Changing a minibinder against ribosomal protein uL13

The target is large ribosomal subunit protein uL13 from Chloroflexus aurantiacus, or possibly one domain of it, and the binder is an 85-residue helical minibinder. Every structure and binding effect described here is a computed prediction, and none has been measured.

Target sequence: MKTYHQKPTEVQRDWYVIDASGKVLGRLATQISTLLRGKHKPTFTPSIDGGDFVIVVNAEKIVLTGRKPDQKIYYRHTGYPGGIKATPYKMMLAKHPDRILRLAVKRMLPKNRMGRRLLSKLRIYAGPNHPHAAQQPKPYIPRW

Starting design: GEKYDQAMEEFFKIIAGDPDLKEDLKDIFYLGKEIGEEYFGDDEEKYKLTAFLLFNVLVDDEEEYKKKLDAIKEFEKIFDRIEAQ

The two are predicted to dock like this:
């Protein structure tokens, strides 16, 4: 079996657009990281940045369902019981949804210069619109 | 403020021996500080927001959950000690 080794000048980069509405953060971040790393391509070579650009729209509508400790421990450290005070989380998602998603993706990438280059190809937008129409991005439907 | 920053500095010295854990937690702690400063301004709210981010941004791995819980408990001890000074 012949192993294909992609050269830097041979890299074909696609653009994908993902609608984050109603999507669970962790699952979305995993699939984004796969696209950024180029692992979905048959020409994937670990030592080469063969990854694609990923546009995310509607990031403000991302759903958090991460594992929580029991309710007593969660309340002790976060102060969030619901109903008494507004959680700063809702304010953070309303104003800075890209920071949460970017953080979740970043932790799934290599912690080196390559990982920082891959992360720079992630373009996150809070609302439904993005400025990359000229790149003719392909719709990507996240798997559940 | 100064109390959250001091606690953060001391905490990250304690975990310096685990560079992957340090890198993951560093981003969370600084994000909690930045947003807390933007909206609330006191050190207790920064701590609470950081804990919220820690528990809600994490993956669904039982081992990772235990590590993060241990981390926030250690940070709480440092934070409370500095507050008492």
């Amino acid at each position: 079996m012949k192993t294909y080794h992609q050269k830097p000048t041979e890299v074909q980069r696609d653009w994908y657009v993902i609608d984050a509405s109603g999507k669970v953060l962790g699952r979305l971040a995993t699939q984004i990281s796969t696209l950024l790393r180029g692992k979905h391509k048959p020409t994937f070579t670990p030592s080469i940045d063969g990854g694609d650009f990923v546009i995310v729209v509607n990031a403000e509508k991302i759903v958090l369902t991460g594992r929580k400790p029991d309710q007593k421990i969660y309340y002790r450290h976060t102060g969030y019981p619901g109903g008494i005070k507004a959680t700063p989380y809702k304010m953070m998602l309303a104003k800075h949804p890209d920071r949460i998603l970017r953080l979740a993706v970043k932790r799934m990438l290599p912690k080196n210069r390559m990982g920082r280059r891959l992360l720079s190809k992630l373009r996150i937008y809070a609302g439904p619109n993005h400025p990359h129409a000229a790149q003719q991005p392909k719709p990507y439907i996240p798997r559940w | 403020g100064e109390k959250y920053d001091q606690a953060m500095e001391e905490f990250f010295k304690i975990i310096a021996g685990d560079p992957d854990l340090k890198e993951d937690l560093k981003d969370i702690f600084y994000l909690g500080k930045e947003i807390g400063e933007e909206y609330f301004g006191d050190d207790e709210e920064k701590y609470k927001l950081t804990a919220f981010l820690l528990f809600n941004v994490l993956v669904d791995d039982e081992e990772e959950y235990k590590k993060k819980l241990d981390a926030i408990k250690e940070f709480e001890k440092i934070f409370d000690r500095i507050e008492a000074q």

The starting design meets the target with three helices. Along helix 2, the binder's D24, D27 and E34 form salt bridges with the target's K111, K106 and R99. Helix 3 lays the binder's F52, L53, F55 and V57 against a largely nonpolar surface that includes the target's P69, Y74, Y89, M92 and L103. From helix 4, the binder's E62, E64 and E76 pair with the target's R67, R107 and R76. Each variant changes the best design so far and is compared with it.

Variant 1. Changing L54I and I82K gives a predicted gain in affinity. Neither position, in helices 3 and 4 respectively, holds a steady contact with the target before or after, so the contacts do not explain the gain. Both changes are carried forward.

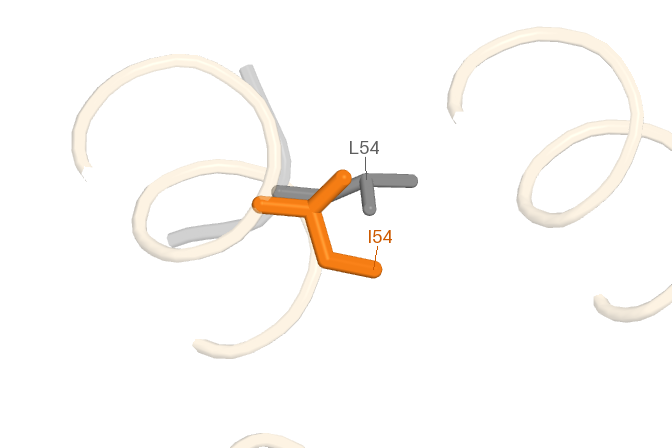
L54I, with no target residue close enough to draw; close-ups show old side chains in gray, new ones in orange and target residues in blue. Only one of the repeated predictions is pictured each time, with dashes for its possible hydrogen bonds; the discussion ignores those that don't recur across predictions.

Variant 2. The predicted affinity conferred by E23V and L58Q falls far short of the best design so far. Beforehand, E23 in helix 2 lies against the target's K111, and L58 in helix 3 against its R107. The variant cannot be placed reliably on the target. Losing an acid beside a lysine could be costly, as could making a packing residue polar. Both changes are dropped.

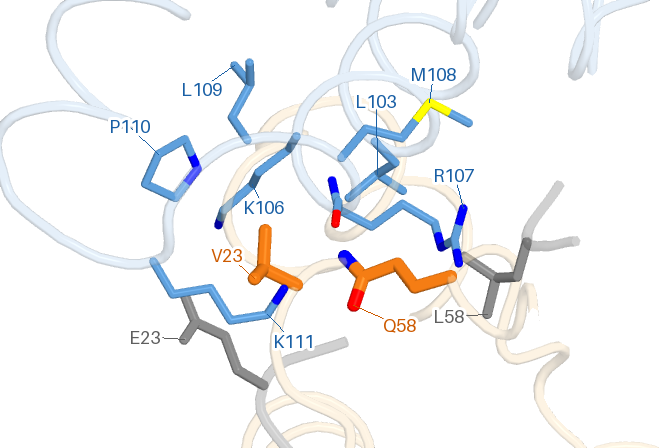
L58Q and E23V overlaid on the earlier pose, near the target's L103, K106, R107 and K111.

Variant 3. For the L31E variant, the predicted strength of binding shrinks sharply. L31, in helix 2, rests against the target's R99. Glutamate might seem a natural partner for arginine, yet no dependable binding position emerges. The site probably needs nonpolar packing more than another charge, so leucine stays.

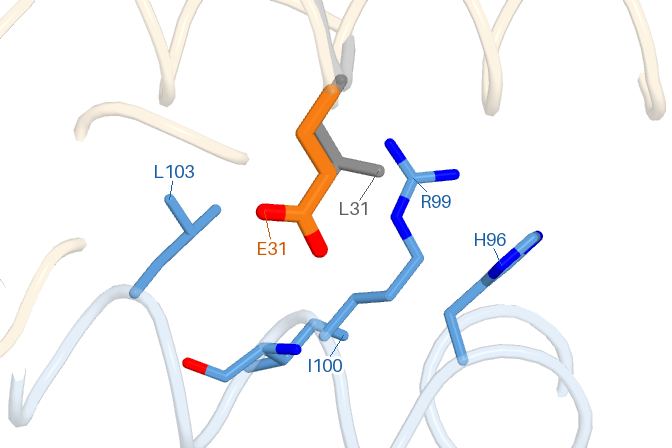
L31E overlaid on the earlier pose, with the target's H96, R99, I100 and L103.

Variant 4. Together, F52Y and D60P improve predicted binding, and the binder shifts on the target. F52, in helix 3, contacts the target's L64, Y74, T78, Y80, Y89 and M92, whereas Y52 rests on its P69. Loop position 60 goes from grazing the target's T30 and M108 to grazing R67, and proline may stiffen this loop. The binder's E23 gains a salt bridge to the target's K106, while the binder's D24 switches from K111 to R107. The new arrangement may matter more than either side chain. Both changes are kept.

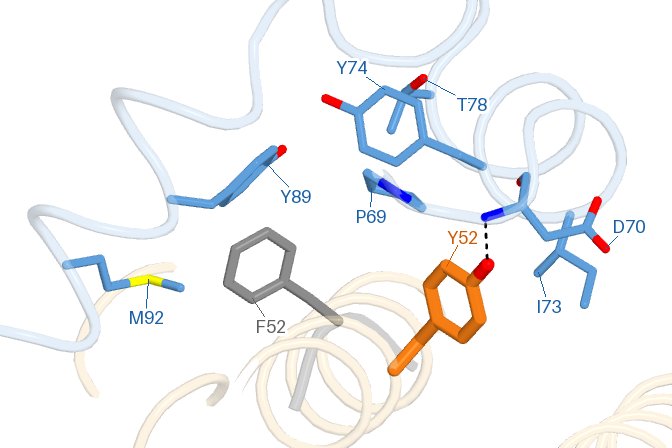
F52Y among the target's P69, D70, I73, Y74, Y89 and M92.

Variant 5. Introducing E23D and E38F brings a large predicted loss of affinity. In helix 2, E23 forms a salt bridge with the target's K106 and E38 hydrogen-bonds to its H96. The variant's placement is uncertain. Aspartate keeps the charge but has less reach, and phenylalanine cannot make the same hydrogen bond, so either could be responsible. Neither is retained.

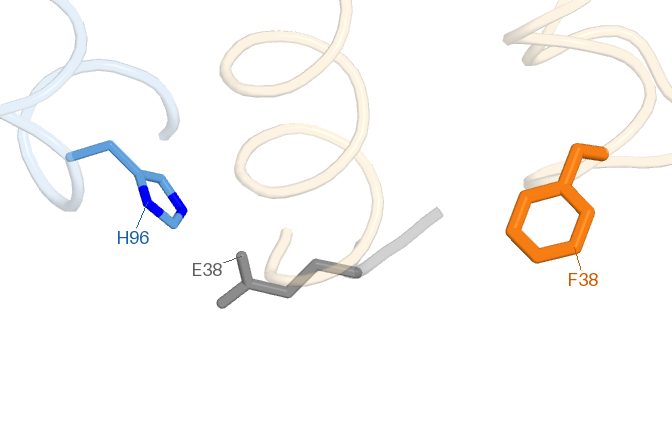
E38F overlaid on the earlier pose, beside the target's H96.

Variant 6. With Y52W and L69N, predicted affinity trails the best design so far by a wide margin. Y52 sits on the target's P69, while the binder's L69, in helix 4, has no lasting target contact. No trustworthy complex results. Tryptophan may be too bulky here, or asparagine, a poor helix former, may unsettle the binder. The pair is discarded.

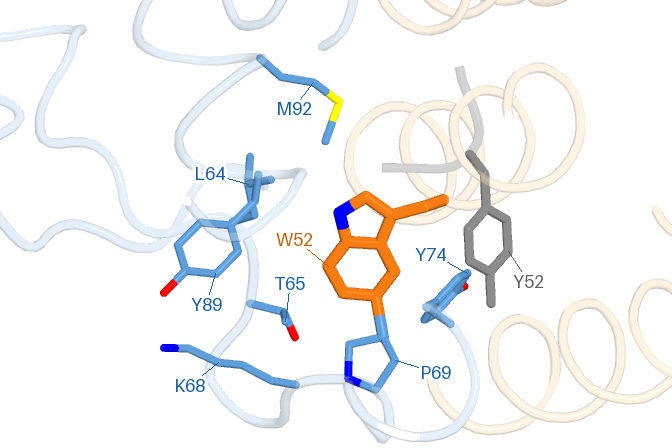
Y52W with the target's L64, K68, P69, Y74 and Y89.

Variant 7. For D27L with N56Y, the modelled strength of binding drops steeply. D27, in helix 2, lies against the target's L103 and forms a salt bridge with its K106. N56, in helix 3, makes a backbone-to-backbone hydrogen bond with the target's R67. The variant has no well-defined position. Leucine cannot pair with lysine, and a tyrosine ring might crowd the close backbone approach. Neither change stays.

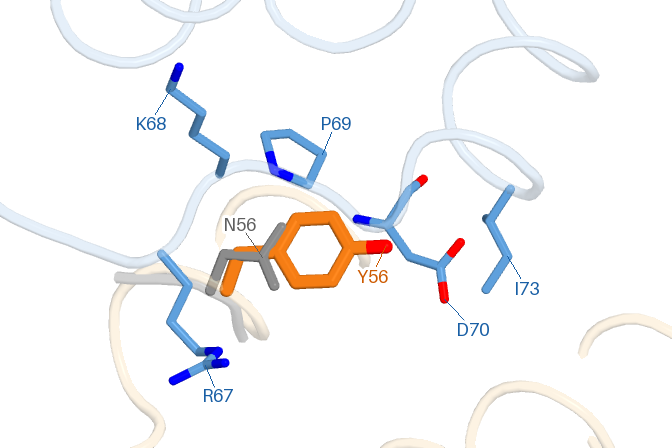
N56Y overlaid on the earlier pose, by the target's R67, K68 and P69.

Variant 8. L58I weakens predicted binding. Leucine nestles against the target's L103, A104 and R107, and its backbone hydrogen-bonds to R107. Isoleucine only brushes R107, and contacts gained elsewhere do not appear to compensate. The two side chains are equally large, but isoleucine branches nearer the backbone, which suggests that shape matters here. Leucine remains.

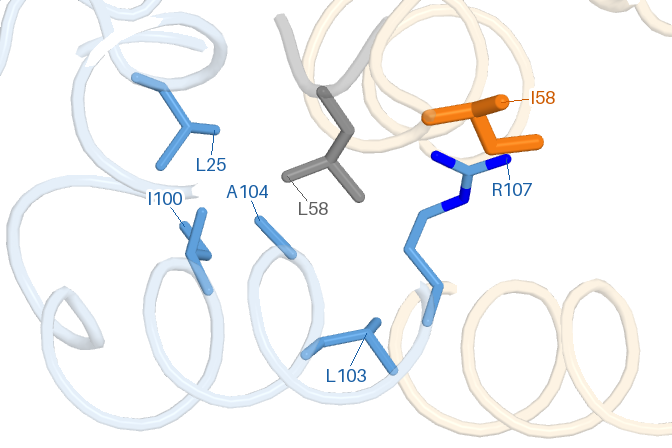
L58I facing the target's I100, L103, A104 and R107.

Variant 9. Changing F40Y and I54V leads to a large predicted loss of affinity. In the current arrangement, F40 in helix 2 contacts the target's Y89 and M92, and I54 contacts its L93. Neither replacement keeps a steady contact. The binder shifts, losing its salt bridges from E23 to the target's K106 and from D24 to R107, though D24 regains K111. An added hydroxyl or a smaller side chain may spoil this nonpolar fit. Both are dropped.

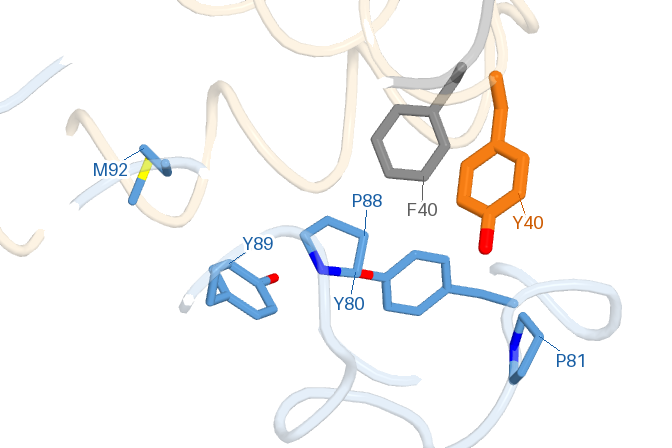
F40Y near the target's Y80, P88, Y89 and M92.

Variant 10. The computed affinity conferred by D27M and L53V lies far below that of the best design so far. D27 pairs with the target's K106, and L53, in helix 3, leans on its Y89. The variant's binding position is unresolved. Methionine gives up the charge and valine shortens the reach, but this variant cannot separate the two effects. It is set aside.

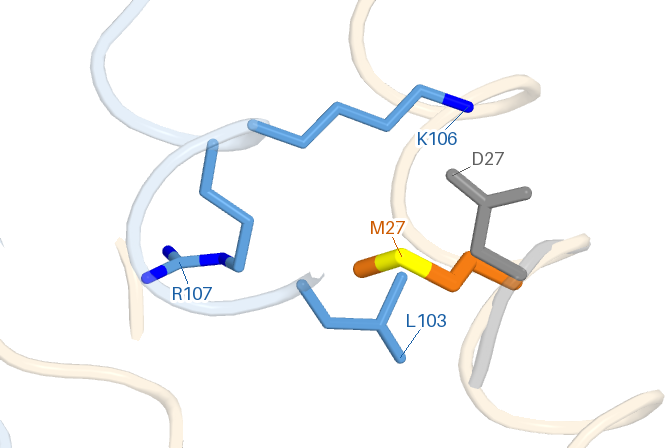
D27M overlaid on the earlier pose, with the target's L103, K106 and R107.

Variant 11. For the K48F variant, the predicted strength of binding grows. In helix 3, lysine touches the target's H77, while phenylalanine covers both H77 and I73. The binder's K46 also gains a hydrogen bond to the backbone of the target's T78, and the binder's E76 a salt bridge with the target's R76. An uncharged, nonpolar side chain plausibly suits this patch better than lysine. The change is carried forward.

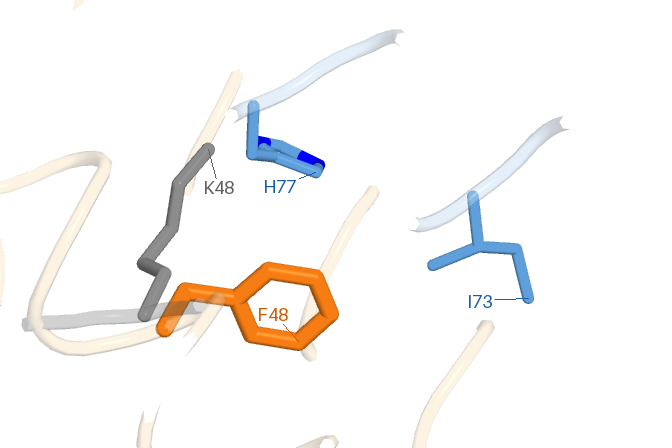
K48F beside the target's I73 and H77.

Variant 12. E23H with E45M greatly weakens predicted binding. E23 pairs with the target's K106 and lies against its K111, while E45, in helix 3, only skims its R76 and H77. The variant cannot be positioned with confidence. Histidine is mostly neutral, so the lost charge pair is a plausible cause, although methionine may contribute. Neither is kept.

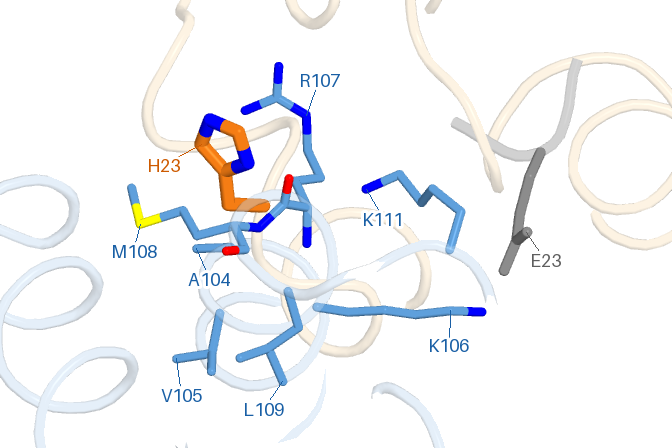
E23H overlaid on the earlier pose, near the target's K106, R107 and K111.

Variant 13. Introducing Y52E and L53R produces a steep predicted loss of affinity. Y52 rests on the target's P69 and I73 and hydrogen-bonds to the backbone of its D70. L53 fits against the target's P69, Y74 and Y89. No reliable placement is found, probably because charged groups are costly to bury on this nonpolar surface. Both are discarded.

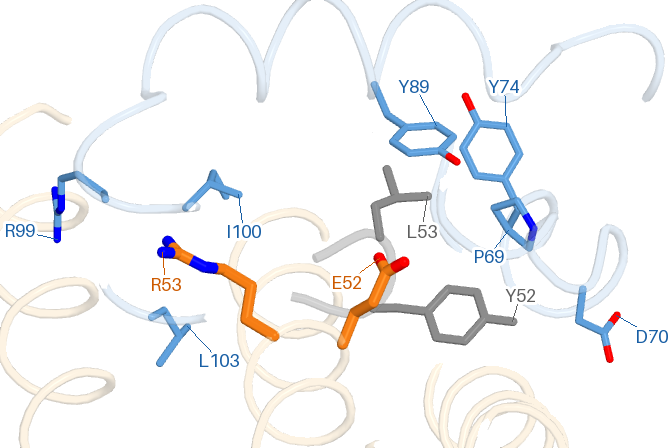
L53R and Y52E overlaid on the earlier pose, with the target's P69, D70, Y74 and Y89.

Variant 14. The predicted affinity conferred by E45Q and F48L roughly equals that of the best design so far. Q45 stays at the fringe, just touching the target's H77, and L48 loses the ring's contacts with the target's I73 and H77. Elsewhere, the binder's Y39 and I54 gain contacts with the target's T87 and I100, which may compensate. A ring at position 48 thus seems dispensable in this combination. The best design so far is unchanged.

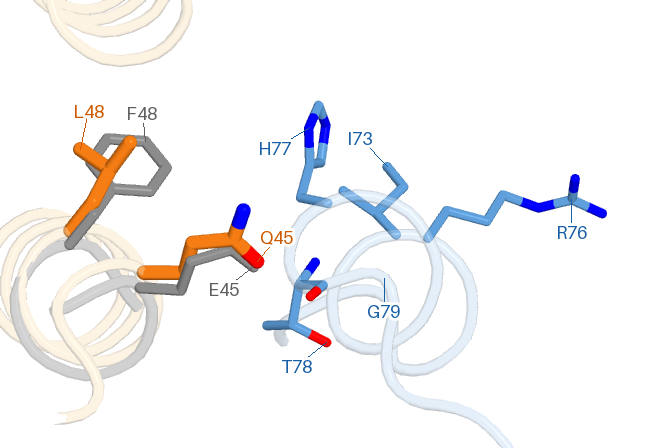
E45Q and F48L by the target's I73, R76, H77 and T78.

Variant 15. For F48S with L69M, the predicted strength of binding shrinks greatly. S48 leaves the target's I73 and H77 and only grazes its Y74, Y75 and Y80. The binder's position 69 goes from brushing the target's I73 to resting on Y74. The whole binder shifts, and its Y39 and F40 lose the target's M92. Serine may be too small and polar, though methionine could also drive the shift. Both are dropped.

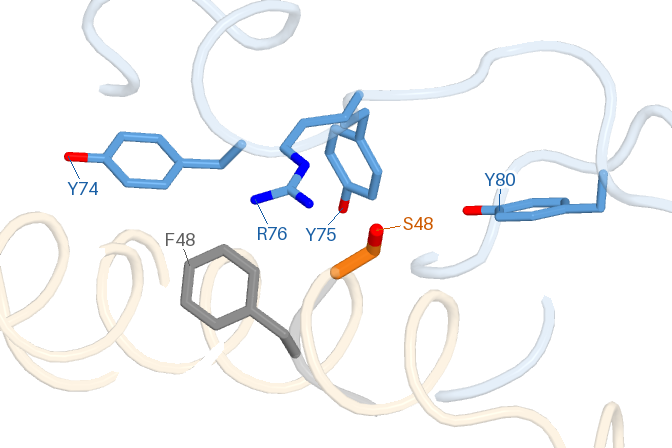
F48S near the target's Y74, Y75, R76 and Y80, with the old binder overlaid on the new pose.

Variant 16. E34M and E76D together weaken predicted binding severely. E34, in helix 2, forms a salt bridge with the target's R99. E76, in helix 4, forms one with the target's R76 and hydrogen-bonds to its H77. The variant's position is left in doubt. Methionine removes one acid and aspartate shortens the other, either of which could matter. Both glutamates stay.

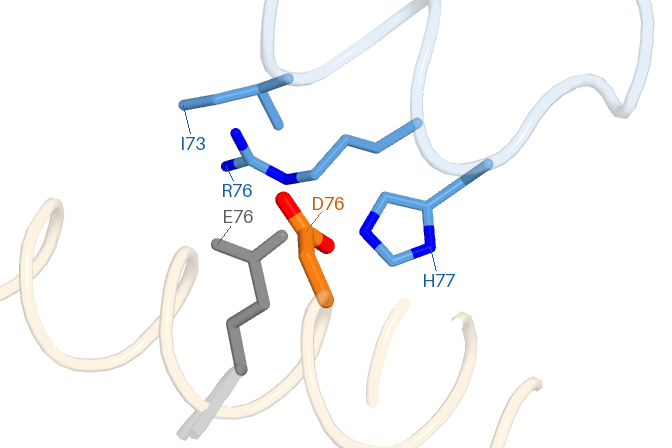
E76D overlaid on the earlier pose, with the target's I73, R76 and H77.

Variant 17. Changing E45V and K68M yields a predicted gain in affinity. V45 settles against the target's H77, which glutamate only skimmed. The binder's K68, in helix 4, sits near the like-charged R107 of the target, whereas neutral M68 merely brushes it. The binder's I54 also gains contact with the target's I100, while the binder's K46 loses the target's T78. Better packing, relief of repulsion or both may account for the gain. The pair is carried forward.

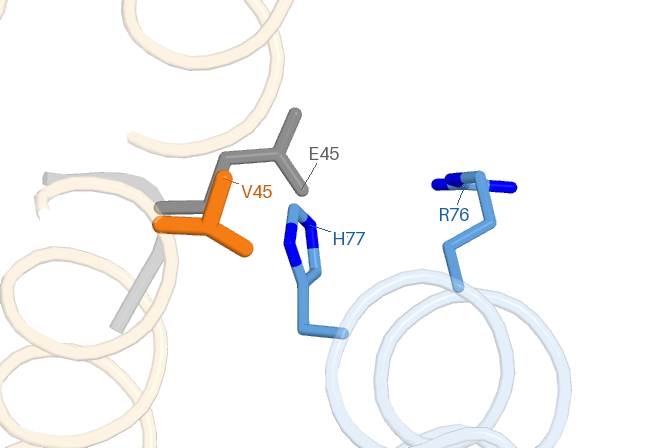
E45V beside the target's R76 and H77.

Variant 18. With Y52F and L53V, predicted affinity about matches the best design so far. F52 still covers the target's P69 and I73 but loses the hydrogen bond to its D70, so the hydroxyl appears optional. V53 keeps the target's Y89 but gives up P69 and Y74. This tolerance for valine points to D27M as the likelier problem in variant 10, although the surrounding design differs. Neither change is adopted.

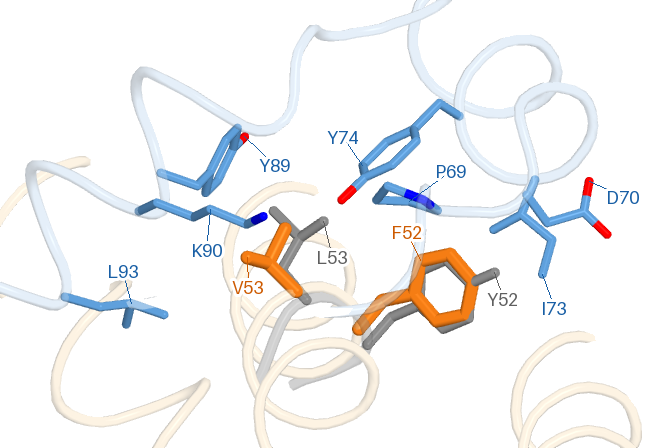
Y52F and L53V with the target's P69, D70, I73, Y74 and Y89.

Variant 19. For the L53I variant, the predicted strength of binding holds about steady. Isoleucine keeps the target's P69 and Y89 and trades its Y74 for A86. This site seems to accept several branched nonpolar side chains. Leucine is retained.

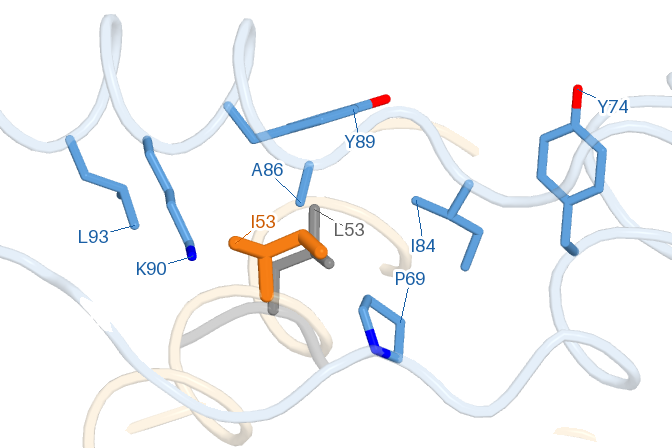
L53I among the target's P69, Y74, A86 and Y89.

The best design overall is variant 17, which carries E45V, K48F, F52Y, L54I, D60P, K68M and I82K. It is predicted to bind far better than the starting design, and its interface is modelled with confidence.

Final design: GEKYDQAMEEFFKIIAGDPDLKEDLKDIFYLGKEIGEEYFGDDEVKYFLTAYLIFNVLVPDEEEYKKMLDAIKEFEKIFDRKEAQ

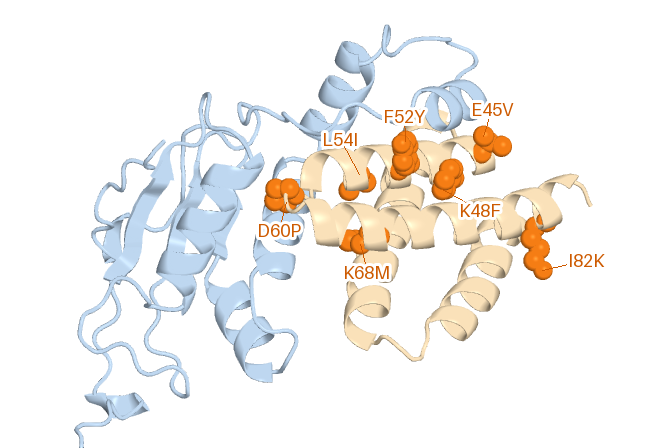
The final complex, with the target in pale blue, the binder in pale orange and side chains that differ from the start as orange spheres.

Against this target, the predictions favor a nonpolar center bordered by acids. In the center, they favor an aromatic ring at binder position 52, over the target's P69 and I73, and leucine, isoleucine or valine at 53, against its Y89. The binder's F40 and I54 cover the target's M92, L93 and I100, while nonpolar residues at 45 and 48 suit its H77. Leucine is preferred at 58, against the target's L103 and A104, and at 31, against its R99.

Around the border, the binder's E23, D24, D27, E34, E62, E64 and E76 pair with the target's K106, K111, R107, R99, R67 and R76, and the binder's E38 hydrogen-bonds to the target's H96. Every variant that alters position 23, 27, 34, 38 or 76 fares far worse in prediction, though always alongside a second change. The predictions therefore favor keeping these acids at their present length and a neutral residue at binder position 68. They disfavor charges at 31 or in the 52–53 pair, isoleucine at 58 and, less certainly, tryptophan at 52 or serine at 48.